# Mutating a minibinder against Clostridial hydrophobic W

The target is Clostridial hydrophobic W from Lactococcus paracarnosus.

Target sequence: MTDGEYTDLLSSVPKGSEIVSNDEYDKFAMRRSPTGLLKNAHIEGYGWQGFSTNSFVGTTGEGLRMEAIRLNFSGLNTDITYSTHLQRIGWTPNVSNGAVSGTTGQSRRIEAIEISTSGRYLVLYRGHVQGNGWGPWHTSAGPPNPMQSFVGTTGQSKRLETLELIILKRG

Starting binder sequence: MTEEQVAERIMLLLLKDPMAKMTSEQRQELKDLLVAFFKDPDSEEKKQALKKFLIEVAGFSEQNAEQMAGVTVTVRNLLLGN

Co-folded model of the target and the binder:
Amino acid sequence: MTDGEYTDLLSSVPKGSEIVSNDEYDKFAMRRSPTGLLKNAHIEGYGWQGFSTNSFVGTTGEGLRMEAIRLNFSGLNTDITYSTHLQRIGWTPNVSNGAVSGTTGQSRRIEAIEISTSGRYLVLYRGHVQGNGWGPWHTSAGPPNPMQSFVGTTGQSKRLETLELIILKRG
Amino acid sequence: MTEEQVAERIMLLLLKDPMAKMTSEQRQELKDLLVAFFKDPDSEEKKQALKKFLIEVAGFSEQNAEQMAGVTVTVRNLLLGN
């Protein structure tokens, strides 16, 4: 693969898109939302970022904890289920399709997240972790034999700061 | 899609950051290792060759290389419709 071919492949990756506020989403649901995987996170000091189909949610290089997350597919006939591992609480029950996982107003970091999907799309995801940087990719189908089915860390008191999430249509 | 096309897609989707630091020769070696592994995904030998490259060239830990190898096969299967 030449350097020119590599550069051309990178430039074809879609850019971020329209943001739907947390309150607007709650009021109008997906009817006023862009098509794709909507992602929204509550960030230390900033609050909710707003729903977007941008591949990234959270922040990188700012040392800010992600505290809660909402994920939902808009217009793609796919359900998404997720759980977060929270500071001093551990794994929370699964929630789905835009419900909040995590806490707000409690200064409590998300440390890890596990995502599954059912329907036409899968999610490929990785996390930027305090002190470690970007971790390996995981799928919402789960790897064939993982000791770890989640992104992030547990038992290390390290915040999950950013997620990158991309979608893949089942073949 | 051919195994070569699947390998290129996986490199873009999952390995873009390590590839940014590779030479053209290293990117070609990665692609060749992925193609060989995808033609025989049950081969432990081919899996270990890919993992060795990820560890030595891309700086993966043993655990992260094992995880990445598994994920590449999962994505290969999805792209090929298996």

All structures and outcomes here are computed, and none rests on a binding measurement.

## E8→K/L13→I

The candidate E8→K/L13→I ranks about level with its parent, the starting design. Binder position 8 only grazes target M1 with either charge, and isoleucine at 13 rests against target I166 as leucine does. With these contacts unchanged, the parent stays.

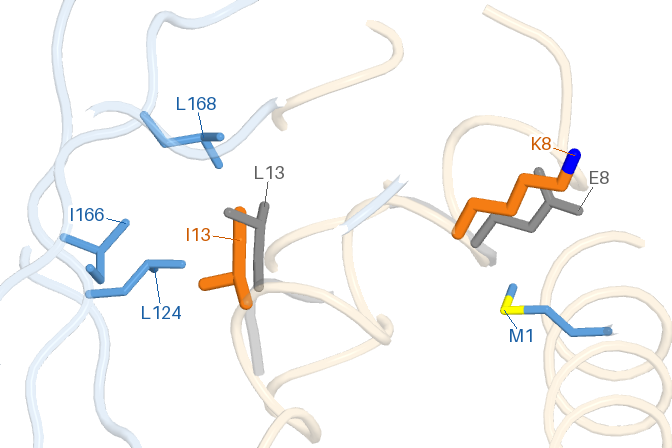
L13→I and E8→K near target M1, L124, I166 and L168, with old side chains gray, new ones orange and target residues blue. Here and below, any dashes link polar atoms that lie close in one sampled model; only those that persist from model to model count as bonds in the text.

## L13→R/Q67→H

L13→R/Q67→H ranks worse and is dropped. Arginine still reaches target I166, but brings a charge to a hydrophobic contact. In the binder's fourth helix, histidine keeps Q67's hydrogen bond to the target W137 backbone while losing the bond to H138 and the packing against P143. Either mutation could be responsible.

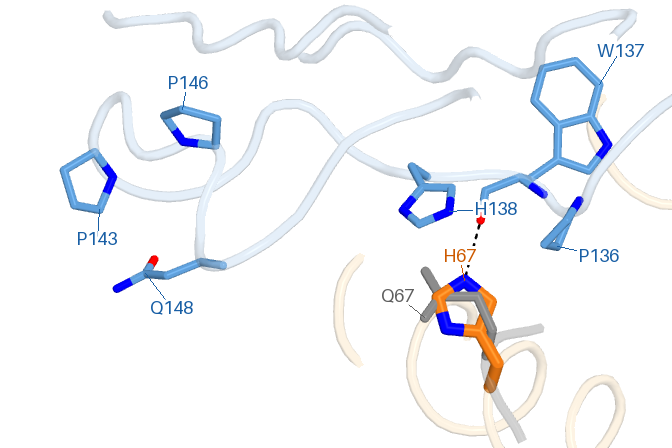
Q67→H beside target P136, W137, H138 and P143.

## L14→I/K16→L/Q67→A

With L14→I/K16→L/Q67→A, the candidate ranks far lower, and its placement on the target is uncertain. In the parent, which stays, binder L14 lies against target W137, K16 forms a salt bridge with target E164, and Q67 hydrogen-bonds to target W137 and H138. Leucine and alanine cannot supply those polar side-chain interactions, a plausible but unseparated part of the loss.

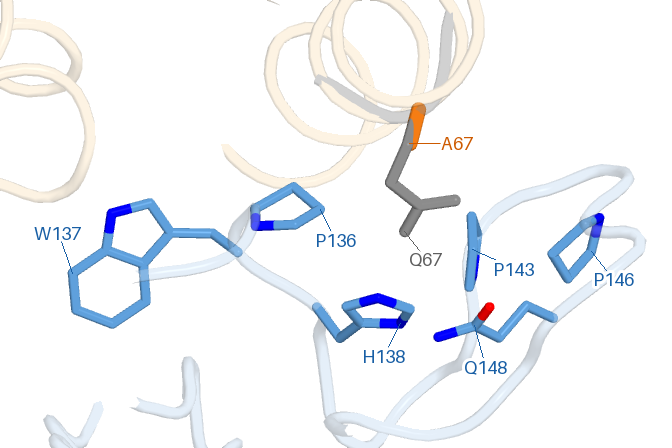
Q67→A overlaid on the parent's pose, near target P136, W137 and H138.

## N64→R

On its own, N64→R ranks far worse and is discarded. Binder N64, in the fourth helix, sits against target P136, whereas the arginine variant has no reliable docking position. A long, charged side chain may be hard to accommodate in this parent, though the contacts do not show why.

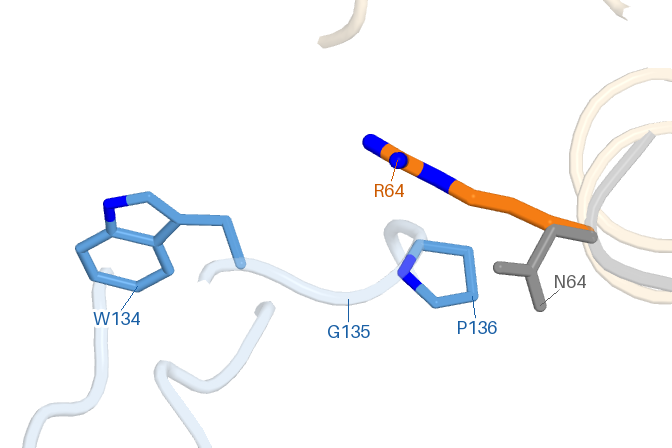
N64→R overlaid on the parent's pose, beside target W134, G135 and P136.

## L14→E/N64→V

L14→E/N64→V also ranks far below the parent, which remains. No dependable binding arrangement emerges. Glutamate would put a negative charge where binder L14 covers the ring of target W137, probably at a cost, but the valine introduced next to target P136 could contribute too.

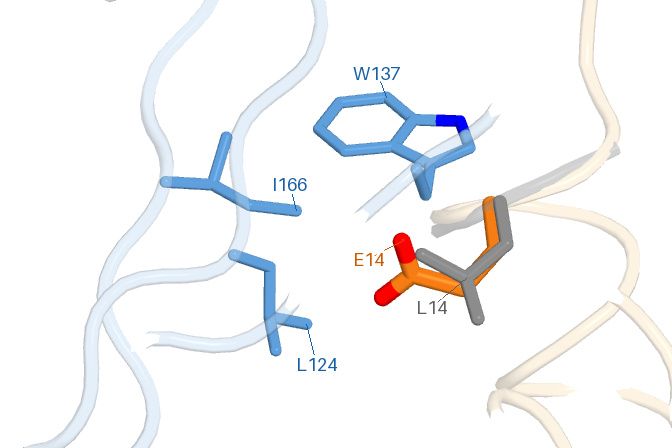
L14→E overlaid on the parent's pose, among target L124, W137 and I166.

## S24→L/L79→S

The pair S24→L/L79→S is predicted to destabilize the complex and is not kept. The binder's position becomes uncertain. In the parent, S24 in the second helix hydrogen-bonds to target D3, and L79 in the fourth meets target L168. The mutations remove a hydroxyl from a polar contact and a hydrocarbon side chain from a nonpolar one, so both may hurt.

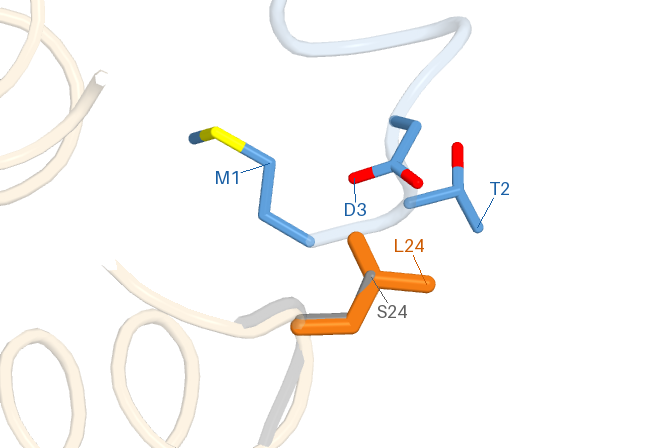
S24→L overlaid on the parent's pose, near target M1, T2 and D3.

## G81→P

G81→P leaves the ranking essentially unchanged. Binder G81, in the terminal loop, only brushes target G171, and proline makes no lasting contact. There seems to be little interface here to lose, and the parent is retained.

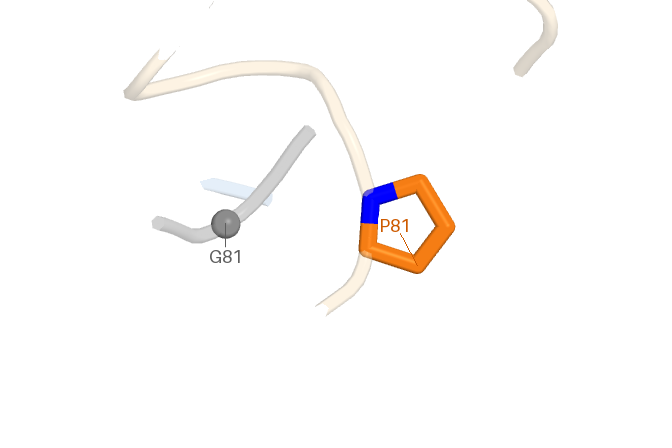
G81→P with the old binder overlaid on the new pose and no target residue close enough to draw.

## E8→K/N64→K/V75→I

The candidate E8→K/N64→K/V75→I ranks lower and is set aside. Binder K8 remains peripheral, and I75 meets target L124 as valine does. K64 gives up the contact with target P136, while nearby binder Q67 loses its hydrogen bonds to target W137 and H138. Those losses may outweigh new packing elsewhere, including binder R9 on target L168, but no single mutation can be blamed.

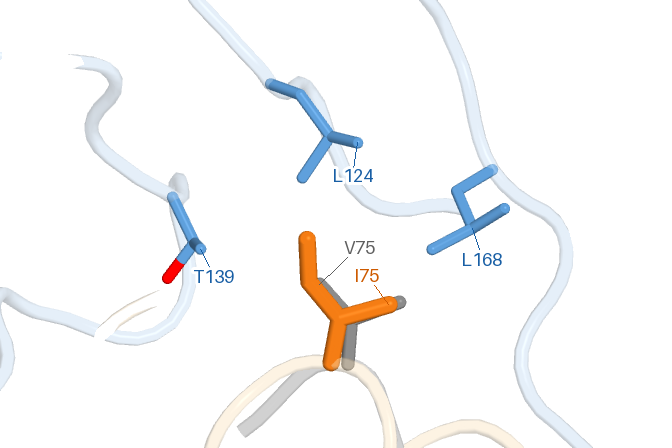
V75→I near target L124, T139 and L168.

## L78→F

L78→F ranks far better and becomes the parent. Near the end of the binder's fourth helix, leucine touches target L122 and L168. Phenylalanine keeps these contacts and the backbone hydrogen bond with target G171, and extends to R120, Y121, K169 and R170. Binder N82 also gains a hydrogen bond to target R170 through backbone.

The broad ring probably fills a surface that leucine only partly covers. Arginine and lysine can contribute to such a surface because their charged tips sit on long hydrocarbon stems.

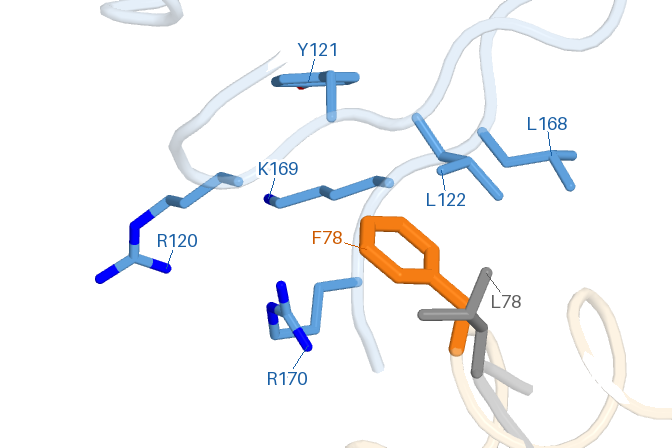
L78→F among target R120, Y121, L122, L168, K169 and R170.

## F78→V

F78→V is predicted to destabilize the complex greatly. Valine still touches target L122, L168 and R170, but loses R120, Y121, K169 and the backbone bond with G171. Binder N82 also lets go of target R170. A short, branched side chain appears unable to span the site, so F78 stays.

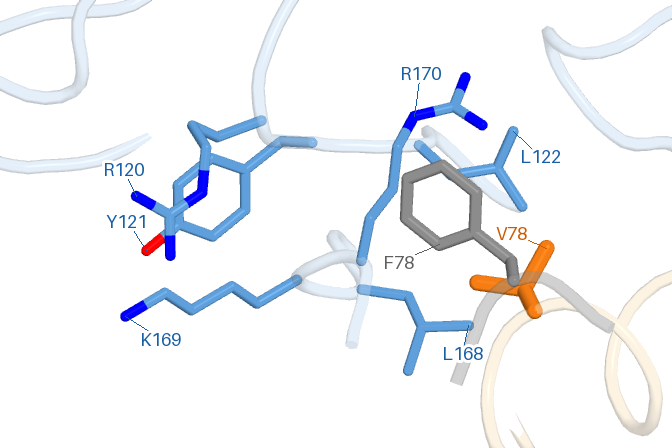
F78→V beside target R120, Y121, L122, L168, K169 and R170.

## L13→I/T74→I

Together, L13→I/T74→I rank higher and are both carried forward. Binder I13 keeps the contact with target I166. In the fourth helix, T74 touches target T139, and isoleucine also reaches P144, offering a nonpolar surface to the proline ring. Binder R9 gains target L168, while N82 loses its bond to target R170.

Since L13→I belongs to an earlier neutral pair, position 74 is the likelier source of the gain, although it is not tested alone.

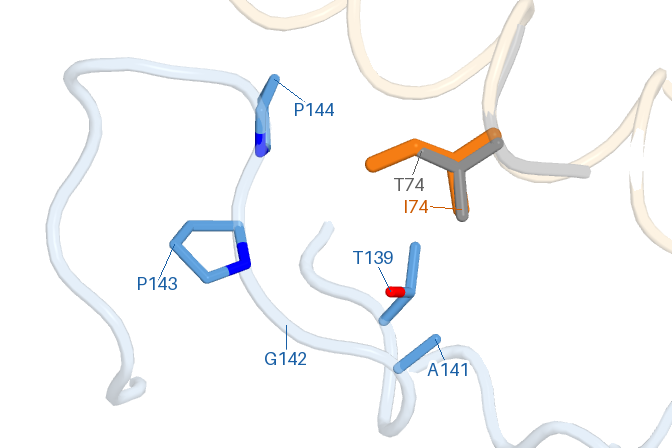
T74→I near target T139, A141, G142, P143 and P144.

## F78→M

F78→M ranks far worse, so phenylalanine is retained. Methionine keeps the backbone bond with target G171 but packs against only L122 and R170. Binder R9 and L14 also lose contact with target L168 and L124, respectively. Length and hydrophobicity seem insufficient here without the flat, rigid ring.

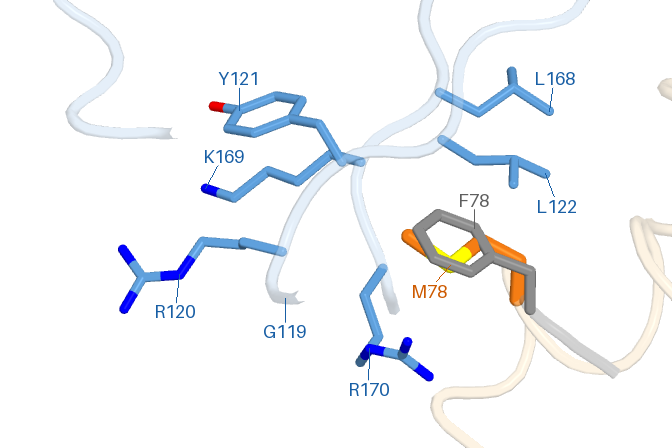
F78→M among target R120, Y121, L122, L168, K169 and R170.

## A20→W/Q28→W/V71→K

The candidate A20→W/Q28→W/V71→K ranks much lower and is dropped. Binder A20's backbone-mediated hydrogen bond with target Y6 gives way to a glancing contact. W28 still lies against target M1 but lacks glutamine's bond to its backbone. K71 trades valine's packing on target T139 and P144 for a bond to the W137 backbone.

Binder I13 also takes over L14's backbone bond with target W137, suggesting that the first helix shifts. The larger side chains may disturb the fit at several places.

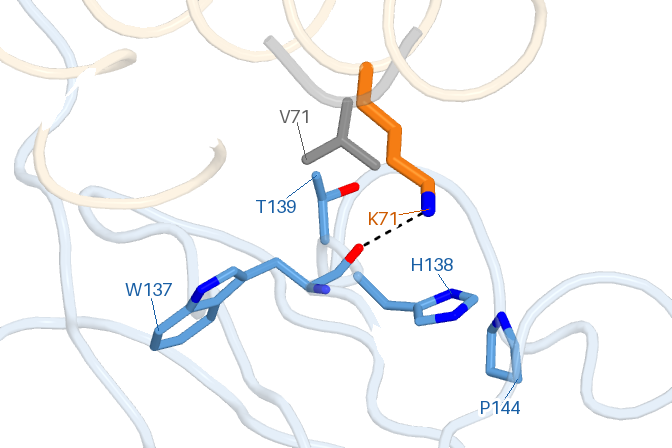
V71→K near target W137, H138, T139 and P144.

## E8→M/F78→R/L79→Q

E8→M/F78→R/L79→Q ranks far below the parent, which stays. The candidate has no trustworthy placement. Parent residue E8 touches target L9, while F78 and L79 both cover target L168. Removing the ring fits the earlier losses at 78, and arginine might be repelled by target R120, K169 and R170, but the mutations' shares are unknown.

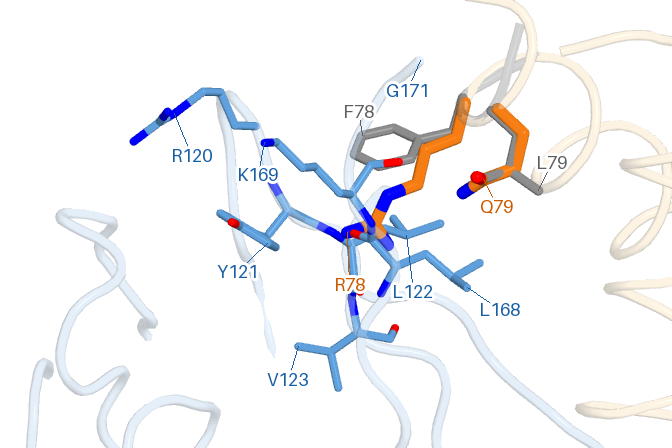
F78→R and L79→Q overlaid on the parent's pose, near target R120, L122, L168, K169 and G171.

## G81→E

With G81→E, the ranking hardly moves and the parent is kept. Glycine in the binder's terminal loop skims target R170 and G171, whereas glutamate forms a salt bridge with R170. However, binder F78 loses its backbone bond with target G171. The changes may cancel, or a salt bridge at this edge may simply be worth little.

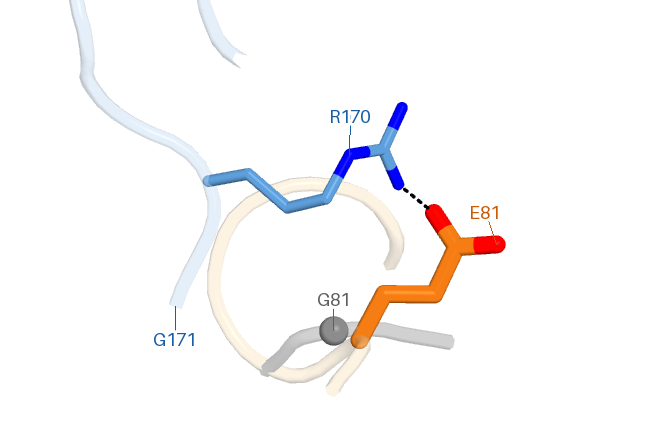
G81→E beside target R170 and G171.

## V6→I/N64→R/Q67→R

V6→I/N64→R/Q67→R is predicted to stabilize the complex and is adopted. Binder position 6 has no persistent target contact before or after. N64 only grazes target P136 in this parent, but R64 lies against G135 and P136. R67 keeps glutamine's contacts with target P136 and M147 and its hydrogen bond to H138. It adds packing on H138 and exchanges the bond to the W137 backbone for one to the Q148 backbone. Binder F78 loses contact with target R120.

Arginine's reach plausibly suits this target loop, yet N64→R alone ranks far worse in the starting design. Its effect apparently depends on the accompanying or earlier mutations, and none of the three can take sole credit.

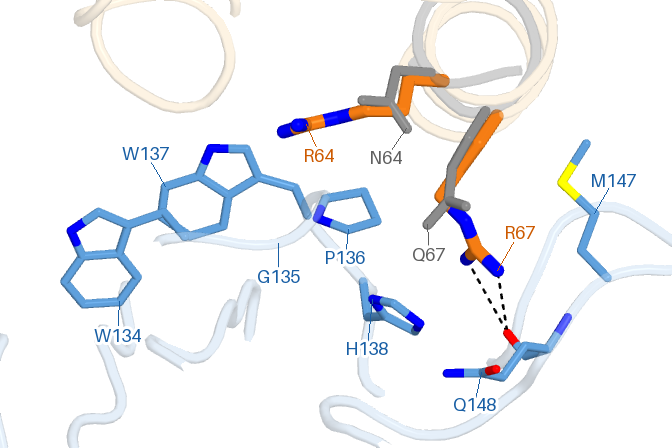
Q67→R and N64→R near target G135, P136, W137, H138, M147 and Q148.

## What the target favors

The last candidate is the best overall. It carries V6→I/L13→I/N64→R/Q67→R/T74→I/L78→F, ranks far above the starting design and has a confidently predicted interface.

Final binder sequence: MTEEQIAERIMLILLKDPMAKMTSEQRQELKDLLVAFFKDPDSEEKKQALKKFLIEVAGFSEQRAERMAGVTVIVRNFLLGN

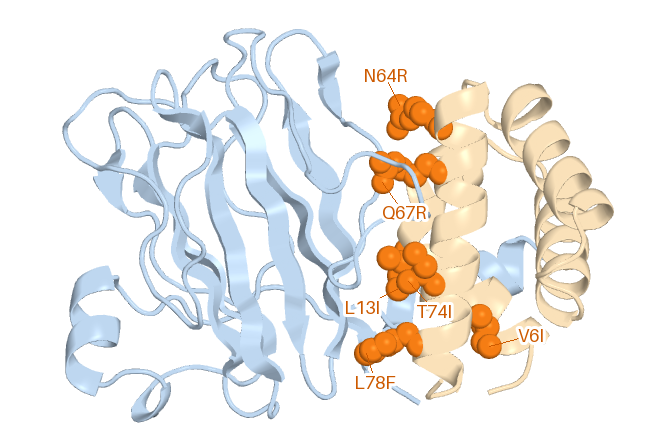
The final complex, with the target pale blue, the binder pale orange and side chains that differ from the start as orange spheres.

The predictions most clearly favor phenylalanine at binder position 78, against target Y121, L122, K169 and R170. Leucine, valine and methionine all rank far lower there. Along the same helix, the favored design has nonpolar V71 and I74 against target T139 and P144, and V75 against L124 and L168. Position 67 appears to need a long polar side chain that hydrogen-bonds to target H138. R64 is supported only in the final combination.

In the binder's first helix, the predictions favor aliphatic residues at 12, 13 and 14, facing target L9 and L10, I166, and W137, respectively. Binder K16 and D17 pair with target E164 and R126, while binder S24, R27 and Q28 make polar contacts with target D3 and M1. These contacts are retained features whose individual worth is untested.

Combined mutations suggest avoiding charge at binder positions 13, 14, 71 and 78, polar replacements for L79, and bulky hydrophobic replacements for the hydrogen-bonding residues at 20, 24 and 28. Position 81 tolerates change without a predicted gain. Overall, the predictions favor broad nonpolar packing with an aromatic anchor and the surrounding polar contacts preserved.